# Design review: a nanobody against a DUF465 domain-containing protein

The target is a DUF465 domain-containing protein from Gammaproteobacteria.

Target sequence: MLGENHLLTTDFPEFKEMIQTLCEQDNQFKQENSRYSLLDKEIRELELSNTPISDDEMHKLKHDRSVLKDALYARLKQMPA

Starting nanobody, numbered sequentially along the chain: QVQLQESGGGSVQAGGSLRLSCVASGSIGSISFMDWYRQAPGKQRELVAGIARYGNTLYGDFVKGRFTISRDNAKNTVYLQMDSLKPEDTAVYYCAAIKPLTSPRYITYWGHGTQVTVSS

Structure prediction before any mutation:
Amino acid sequence: MLGENHLLTTDFPEFKEMIQTLCEQDNQFKQENSRYSLLDKEIRELELSNTPISDDEMHKLKHDRSVLKDALYARLKQMPA
Amino acid sequence: QVQLQESGGGSVQAGGSLRLSCVASGSIGSISFMDWYRQAPGKQRELVAGIARYGNTLYGDFVKGRFTISRDNAKNTVYLQMDSLKPEDTAVYYCAAIKPLTSPRYITYWGHGTQVTVSS
């Protein structure tokens, strides 16, 4: 069963409560997390659907996902424990 | 480096429809997302809809199937079809484009906004 994806809480389970708090209190964080989730969904669907996409285009999508994930992680690291 | 121009706003009676357009120009080849946001007076800007590079979409909870985002790649244009409009939808609607750079940095480009007014 597909239970795992690149959702932020799956990637950083040690920050689960802080992620929830930021999604409730910080519109920018909530929006950034939504974009990360959407891009992850797009990558997963392209990989599962056998859609013709070049290797370079897929590498760009994965790079962009990493940029968004790292931006979210930087916010998490700035928060006091 | 990326310019966004919204159009299609205006006044409409409750239950009516509007279609917003956002034309992107400039260095658009590396844009990963095109989104619509809205901001009513005294409220925070909120996500209405977004569309990723290969067509996947997301919607804010309040949309409830009333709005549809789409794109025309040949025209570099993103649309927001708004149906069953309510007075609560009155806001300035902004187009946004998201450009990832070197990790962890990305840039958001914003349009000027277009006013949507829904009267009862």

All structures and binding changes here are computed predictions, not laboratory measurements.

## The target's Arg35 patch and the binder's CDR3

The starting design is the first reference, and the first mutant adds p.Phe33Asp and p.Ile98Leu to it. Phe33 in CDR1 lies against the target's Arg35, Leu38, Leu39 and Leu68, while Ile98 in CDR3 rests on the same arginine. Predicted binding under this pair is impaired.

Both new side chains make only slight contact, the pose shifts, and target Arg35 loses its salt bridge to binder Asp35 and its hydrogen bond to binder Tyr37. A short carboxylate probably suits the leucine patch poorly, though the two effects cannot be separated. Neither mutation is kept.

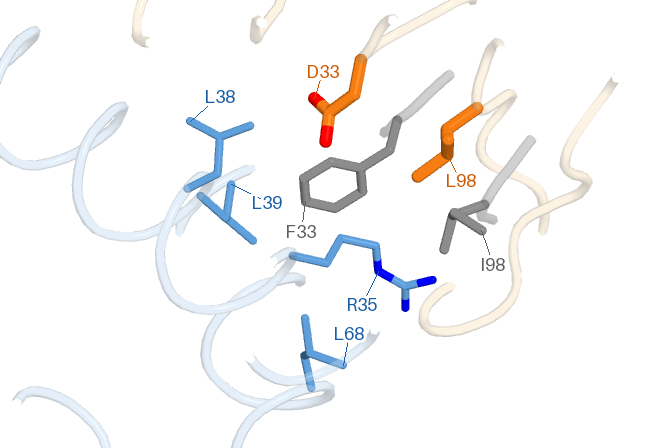
The p.Phe33Asp and p.Ile98Leu mutations, with old side chains gray, new ones orange, and target Arg35, Leu38, Leu39 and Leu68 blue. Only one of the repeated predictions is pictured each time, with dashes for its possible hydrogen bonds; the text goes by what most predictions agree on, which may be fewer bonds.

In CDR3, p.Tyr106Gln replaces a ring that touches target Glu32 and Ala71 and hydrogen-bonds to the glutamate. Due to this mutation, the modelled interaction is undermined. Glutamine only grazes target Glu32 and Leu68, suggesting that a polar tip cannot replace a broad aromatic face. The reference stands.

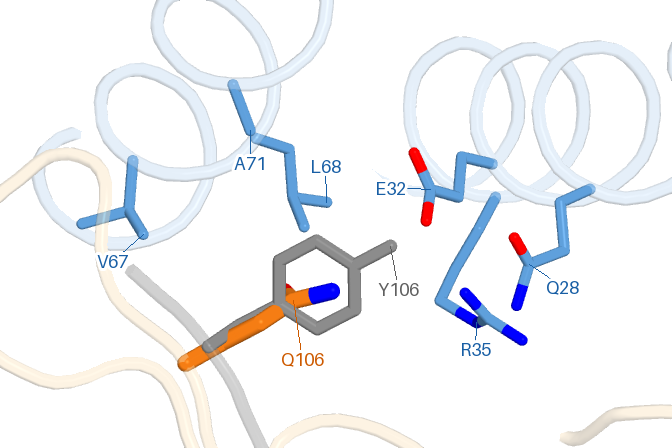
The p.Tyr106Gln mutation among target residues including Glu32, Leu68 and Ala71.

In the same loop, p.Pro100Phe changes a proline seated on target Asp64 and Val67. Relative to the reference, it is predicted to favor complex formation.

Phenylalanine keeps both contacts and reaches target Leu68, plausibly covering more of this helix's nonpolar face. Binder Ser30, Ser32 and Arg53 also gain contacts with target Lys60, while some packing is lost elsewhere, including that of binder Phe33 on target Leu68. This mutant becomes the reference.

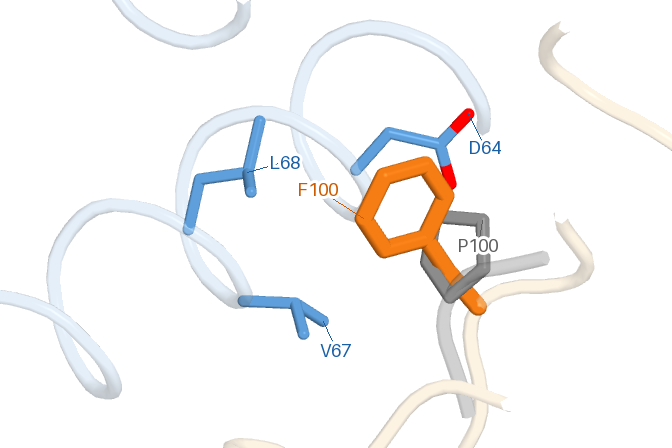
The p.Pro100Phe mutation beside target Asp64, Val67 and Leu68.

## The target helices bearing Glu42 and Val67

The next mutant combines p.Tyr54Phe and p.Asn56Val in CDR2. Tyr54 lies against target Glu42, Ile53 and Leu61, with a hydrogen bond to Glu57 and a backbone hydrogen bond to Glu42. Binder Asn56 touches target Leu38 and Glu42. When binding is modelled, the pair hurts it.

Phe54 loses the bond to target Glu57 but remains well packed, while Val56 leaves target Leu38 and sits among Lys41, Glu42 and Glu45. A branched, nonpolar side chain may fit poorly there, although the contacts give no clear cause. The pair is dropped.

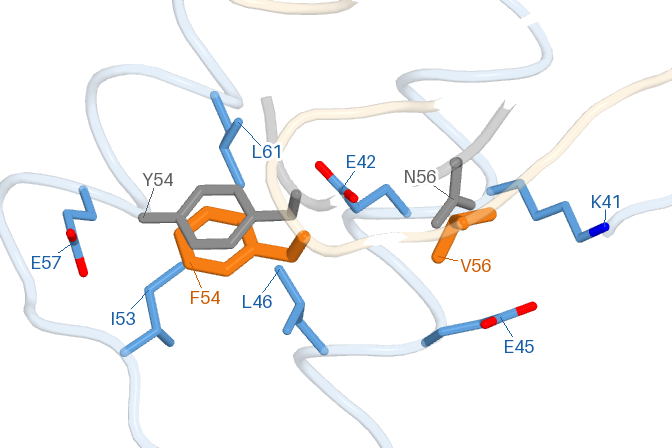
The p.Tyr54Phe and p.Asn56Val mutations with target Lys41, Glu42, Glu45, Leu46, Ile53, Glu57 and Leu61.

Another mutant carries only p.Tyr54Phe, removing the hydroxyl from the ring that bonds to target Glu57. Taken alone, this variant is expected to bind about as tightly as the reference.

The ring keeps its packing and the backbone bond survives, so the hydroxyl appears dispensable. This points to Val56, or to the combination, as the source of the previous loss. Tyr54 stays.

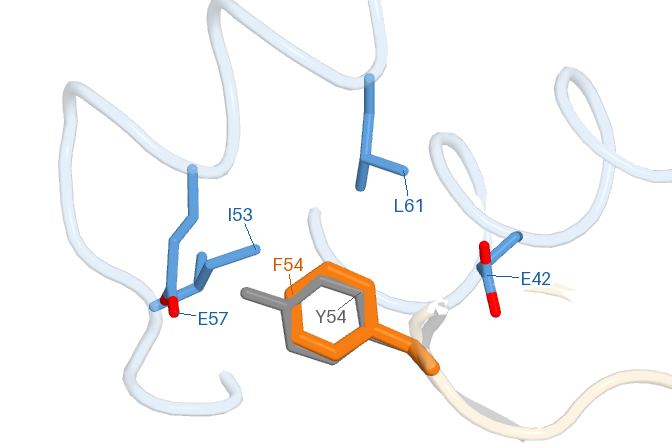
The p.Tyr54Phe mutation with target Glu42, Ile53, Glu57 and Leu61.

With p.Asn56Phe, a ring replaces the amide next to target Leu38 and Glu42. The prediction places this mutant level with the reference.

Phenylalanine holds both contacts and adds target Lys41 and Glu45, to no apparent benefit. The position therefore need not be polar in this design, and staying on target Leu38 may be what distinguishes phenylalanine from valine. Asn56 is retained.

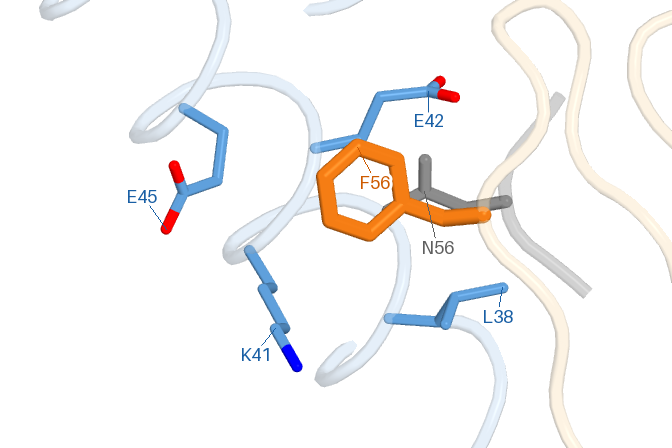
The p.Asn56Phe mutation with target Leu38, Lys41, Glu42 and Glu45.

Back in CDR3, p.Phe100Met exchanges the ring covering target Asp64, Val67 and Leu68 for a flexible chain. Computed binding under this mutation is preserved. Methionine touches the same residues, which suggests that nonpolar reach matters more than aromaticity. The reference keeps Phe100.

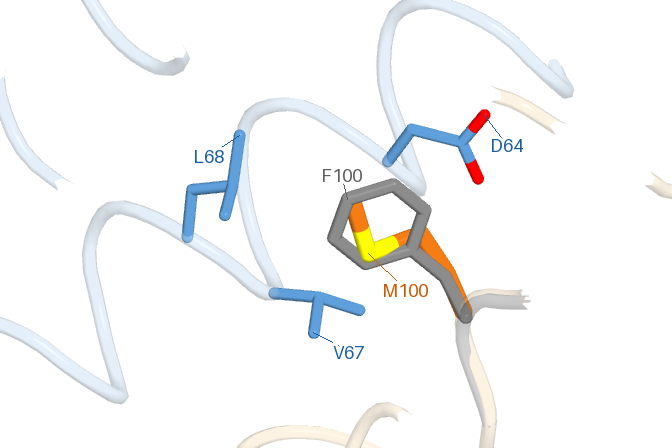
The p.Phe100Met mutation beside target Asp64, Val67 and Leu68.

In CDR2, p.Ala52Leu enlarges a side chain that scarcely reaches target Leu38 and Glu42. Due to this mutation, the predicted interaction is reinforced.

Leucine settles against target Leu38, Leu39 and Glu42, and binder Asn56 gains hydrogen bonds to target Lys41 and Glu42. The larger side chain probably fills a nonpolar gap and steadies the loop. Leu52 joins the reference.

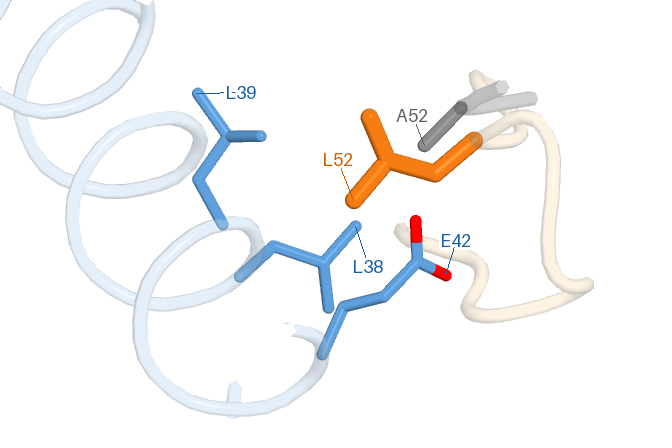
The p.Ala52Leu mutation with target Leu38, Leu39 and Glu42.

The following mutant pairs p.Thr57Asp in CDR2 with p.Tyr106Trp in CDR3. Thr57 only brushes target Leu38, and Tyr106 now packs against and hydrogen-bonds to target Glu32 alone. Relative to the reference, the pair seems to favor complex formation in the model.

Asp57 remains peripheral, whereas Trp106 spans target Glu32, Val67, Leu68 and Ala71. Binder Ser32 loses its hydrogen bonds to target Lys60 and Asp64. The wider ring is the likelier source of the gain, consistent with the loss under glutamine, but no mutant isolates it. Both mutations are carried forward.

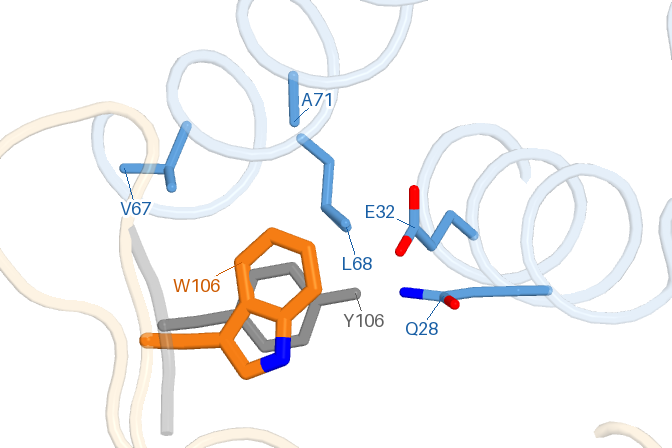
The p.Tyr106Trp mutation with target Gln28, Glu32, Val67, Leu68 and Ala71.

## CDR1 and the flanks of the interface

In CDR1, p.Gly29Arg and p.Ser30Glu come together. Gly29 is just within reach of target Lys60, to which binder Ser30 makes a backbone hydrogen bond. On computed evaluation, the pair neither helps nor hurts binding.

Arg29 hardly engages the target, while Glu30 keeps the backbone bond and leans on the lysine. Both charges probably remain largely in solvent. Neither is adopted.

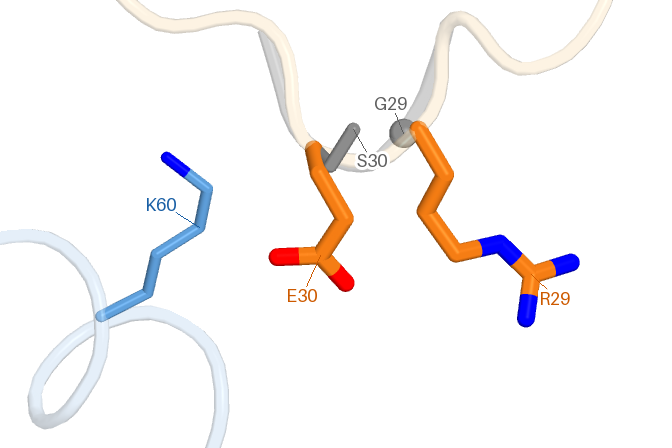
The p.Gly29Arg and p.Ser30Glu mutations near target Lys60.

The next mutant carries p.Leu58Ser and p.Ser103Glu. Leu58 in CDR2 covers target Ser34, Arg35 and Leu38, while Ser103 in CDR3 touches target Val67 and hydrogen-bonds to Asp70. By prediction, this variant may well bind less tightly than the reference.

Both positions lose nearly all contact, and binder Phe33 comes away from target Leu38 and Leu39. Serine removes nonpolar surface, and glutamate may be repelled by target Asp70, so either could be responsible. The reference is unchanged.

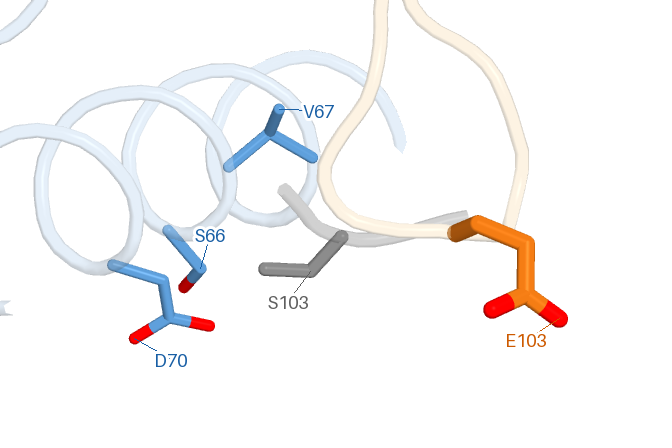
The p.Ser103Glu mutation with target Ser66, Val67 and Asp70.

## CDR2 over the target's Leu38 and Leu39

Within CDR2, p.Leu52Lys is combined with p.Asn56Tyr. Leu52 rests on target Leu38, Leu39 and Glu42, and binder Asn56 packs alongside, now hydrogen-bonding to target Lys41, Glu42 and Glu45. The prediction places this mutant far below the reference.

No reliable pose emerges, so its contacts are unknown. Burying a lysine against leucines and disrupting the asparagine's bonds are both plausible causes. The pair is discarded.

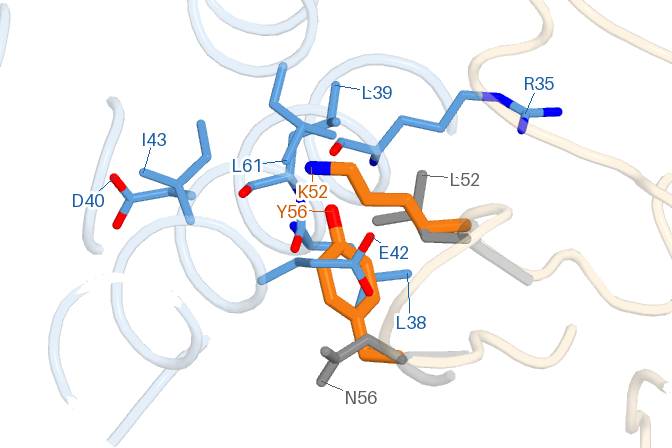
The p.Leu52Lys and p.Asn56Tyr mutant laid onto the reference pose, with target residues including Leu38, Leu39 and Glu42.

On its own, p.Leu52His replaces the same leucine over target Leu38, Leu39 and Glu42. Predicted binding under this mutation is severely impaired.

Histidine retains only target Leu39. Binder Gly55 and Asn56 lose their backbone bonds to target Glu42, and the asparagine's bond to target Lys41 also goes. A rigid, polar ring probably fits this nonpolar site badly and unseats the adjoining turn. Leu52 stays.

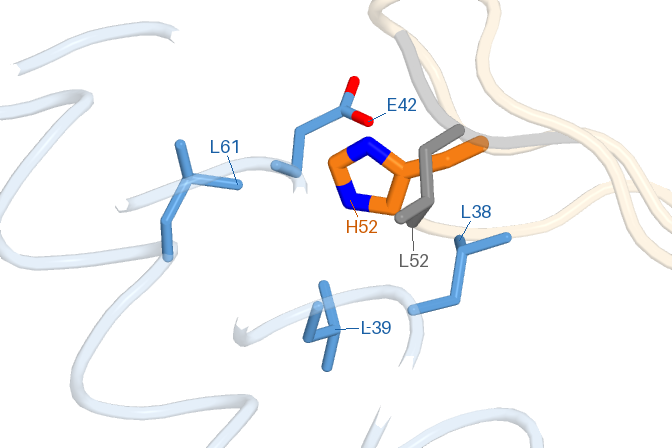
The p.Leu52His mutation with target Leu38, Leu39, Glu42 and Leu61.

## Around the target's Arg35 and Lys60

In CDR3, p.Ile98Met alters a side chain resting on target Arg35. The modelled interaction is undisturbed by this mutation. Methionine makes the same contact, so either side chain seems able to cover the arginine's aliphatic stem. Ile98 is retained.

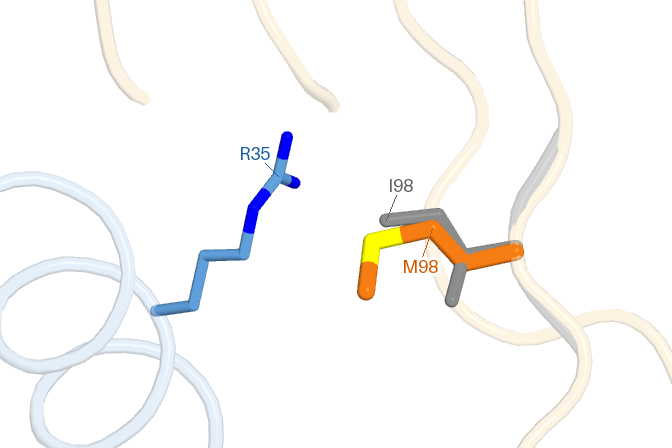
The p.Ile98Met mutation beside target Arg35.

In CDR1, p.Ser30Val accompanies p.Ile31Leu. Ser30 has its backbone bond to target Lys60, which binder Ile31 only skims. Relative to the reference, the pair is predicted to leave complex formation unaffected. Both new residues merely graze the lysine, suggesting that the lost bond contributes little. Neither is kept.

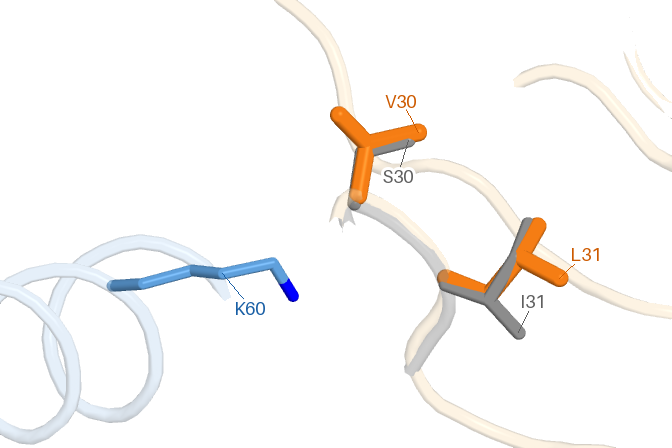
The p.Ser30Val and p.Ile31Leu mutations near target Lys60.

Another mutant joins p.Ser32Trp in CDR1 with p.Leu58Phe in CDR2. Ser32 now makes faint contact with target Leu39, Lys60 and Asp64, and binder Leu58 covers target Ser34, Arg35 and Leu38. When binding is modelled, the pair hurts it.

Phe58 keeps the leucine's partners and Trp32 reaches target Leu61. However, binder Phe33, Tyr54 and Gly55 lose contacts with target Leu38, Ile53 and Glu42, respectively. Extra bulk at either site may displace these neighbors. The reference stands.

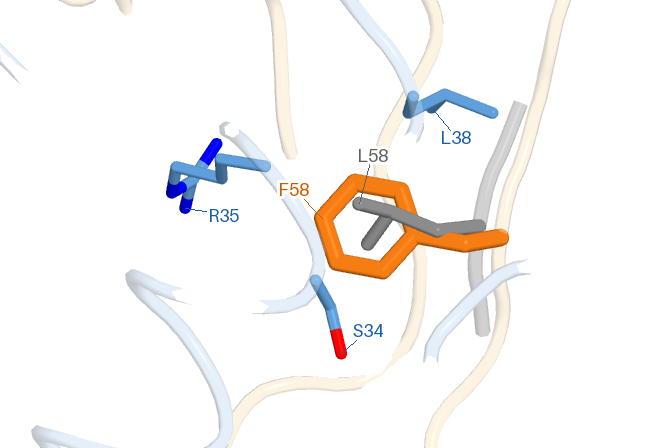
The p.Leu58Phe mutation with target Ser34, Arg35 and Leu38.

## The whole interface

The best design carries p.Ala52Leu, p.Thr57Asp, p.Pro100Phe and p.Tyr106Trp. Its predicted binding ranks far above that of the start, and its interface is modelled with confidence.

Final sequence: QVQLQESGGGSVQAGGSLRLSCVASGSIGSISFMDWYRQAPGKQRELVAGILRYGNDLYGDFVKGRFTISRDNAKNTVYLQMDSLKPEDTAVYYCAAIKFLTSPRWITYWGHGTQVTVSS

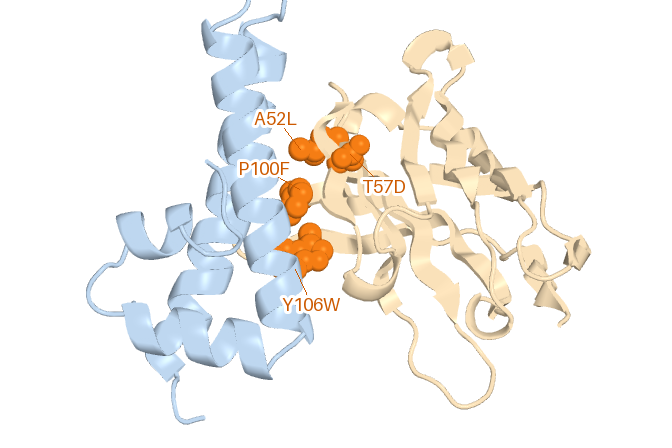
The final complex, with the target pale blue, the binder pale orange and side chains that differ from the start as orange spheres.

The predictions favor nonpolar cover over two helical patches of the target. At target Leu38 and Leu39, binder position 52 does best with leucine, accompanied by Phe33 and Leu58, whose importance is inferred only from double mutants. At target Val67 and Leu68, binder position 100 takes phenylalanine or methionine about equally well, and position 106 favors a broad aromatic ring, probably tryptophan.

Polar contacts frame this packing in the model. The binder's turn from Tyr54 to Asn56 hydrogen-bonds to target Glu42, binder Asp35 and Tyr37 hold target Arg35, and binder Ser103 bonds to target Asp70. Binder positions 29 to 31 tolerate the changes tried, as do position 54 with phenylalanine and position 98 with methionine.

Above all, the predictions favor keeping polar or charged side chains out of position 52. They also disfavor glutamine at 106 and, on the weaker evidence of paired mutations, acids at 33 or 103, valine at 56, serine at 58, and added bulk at 32 and 58 together.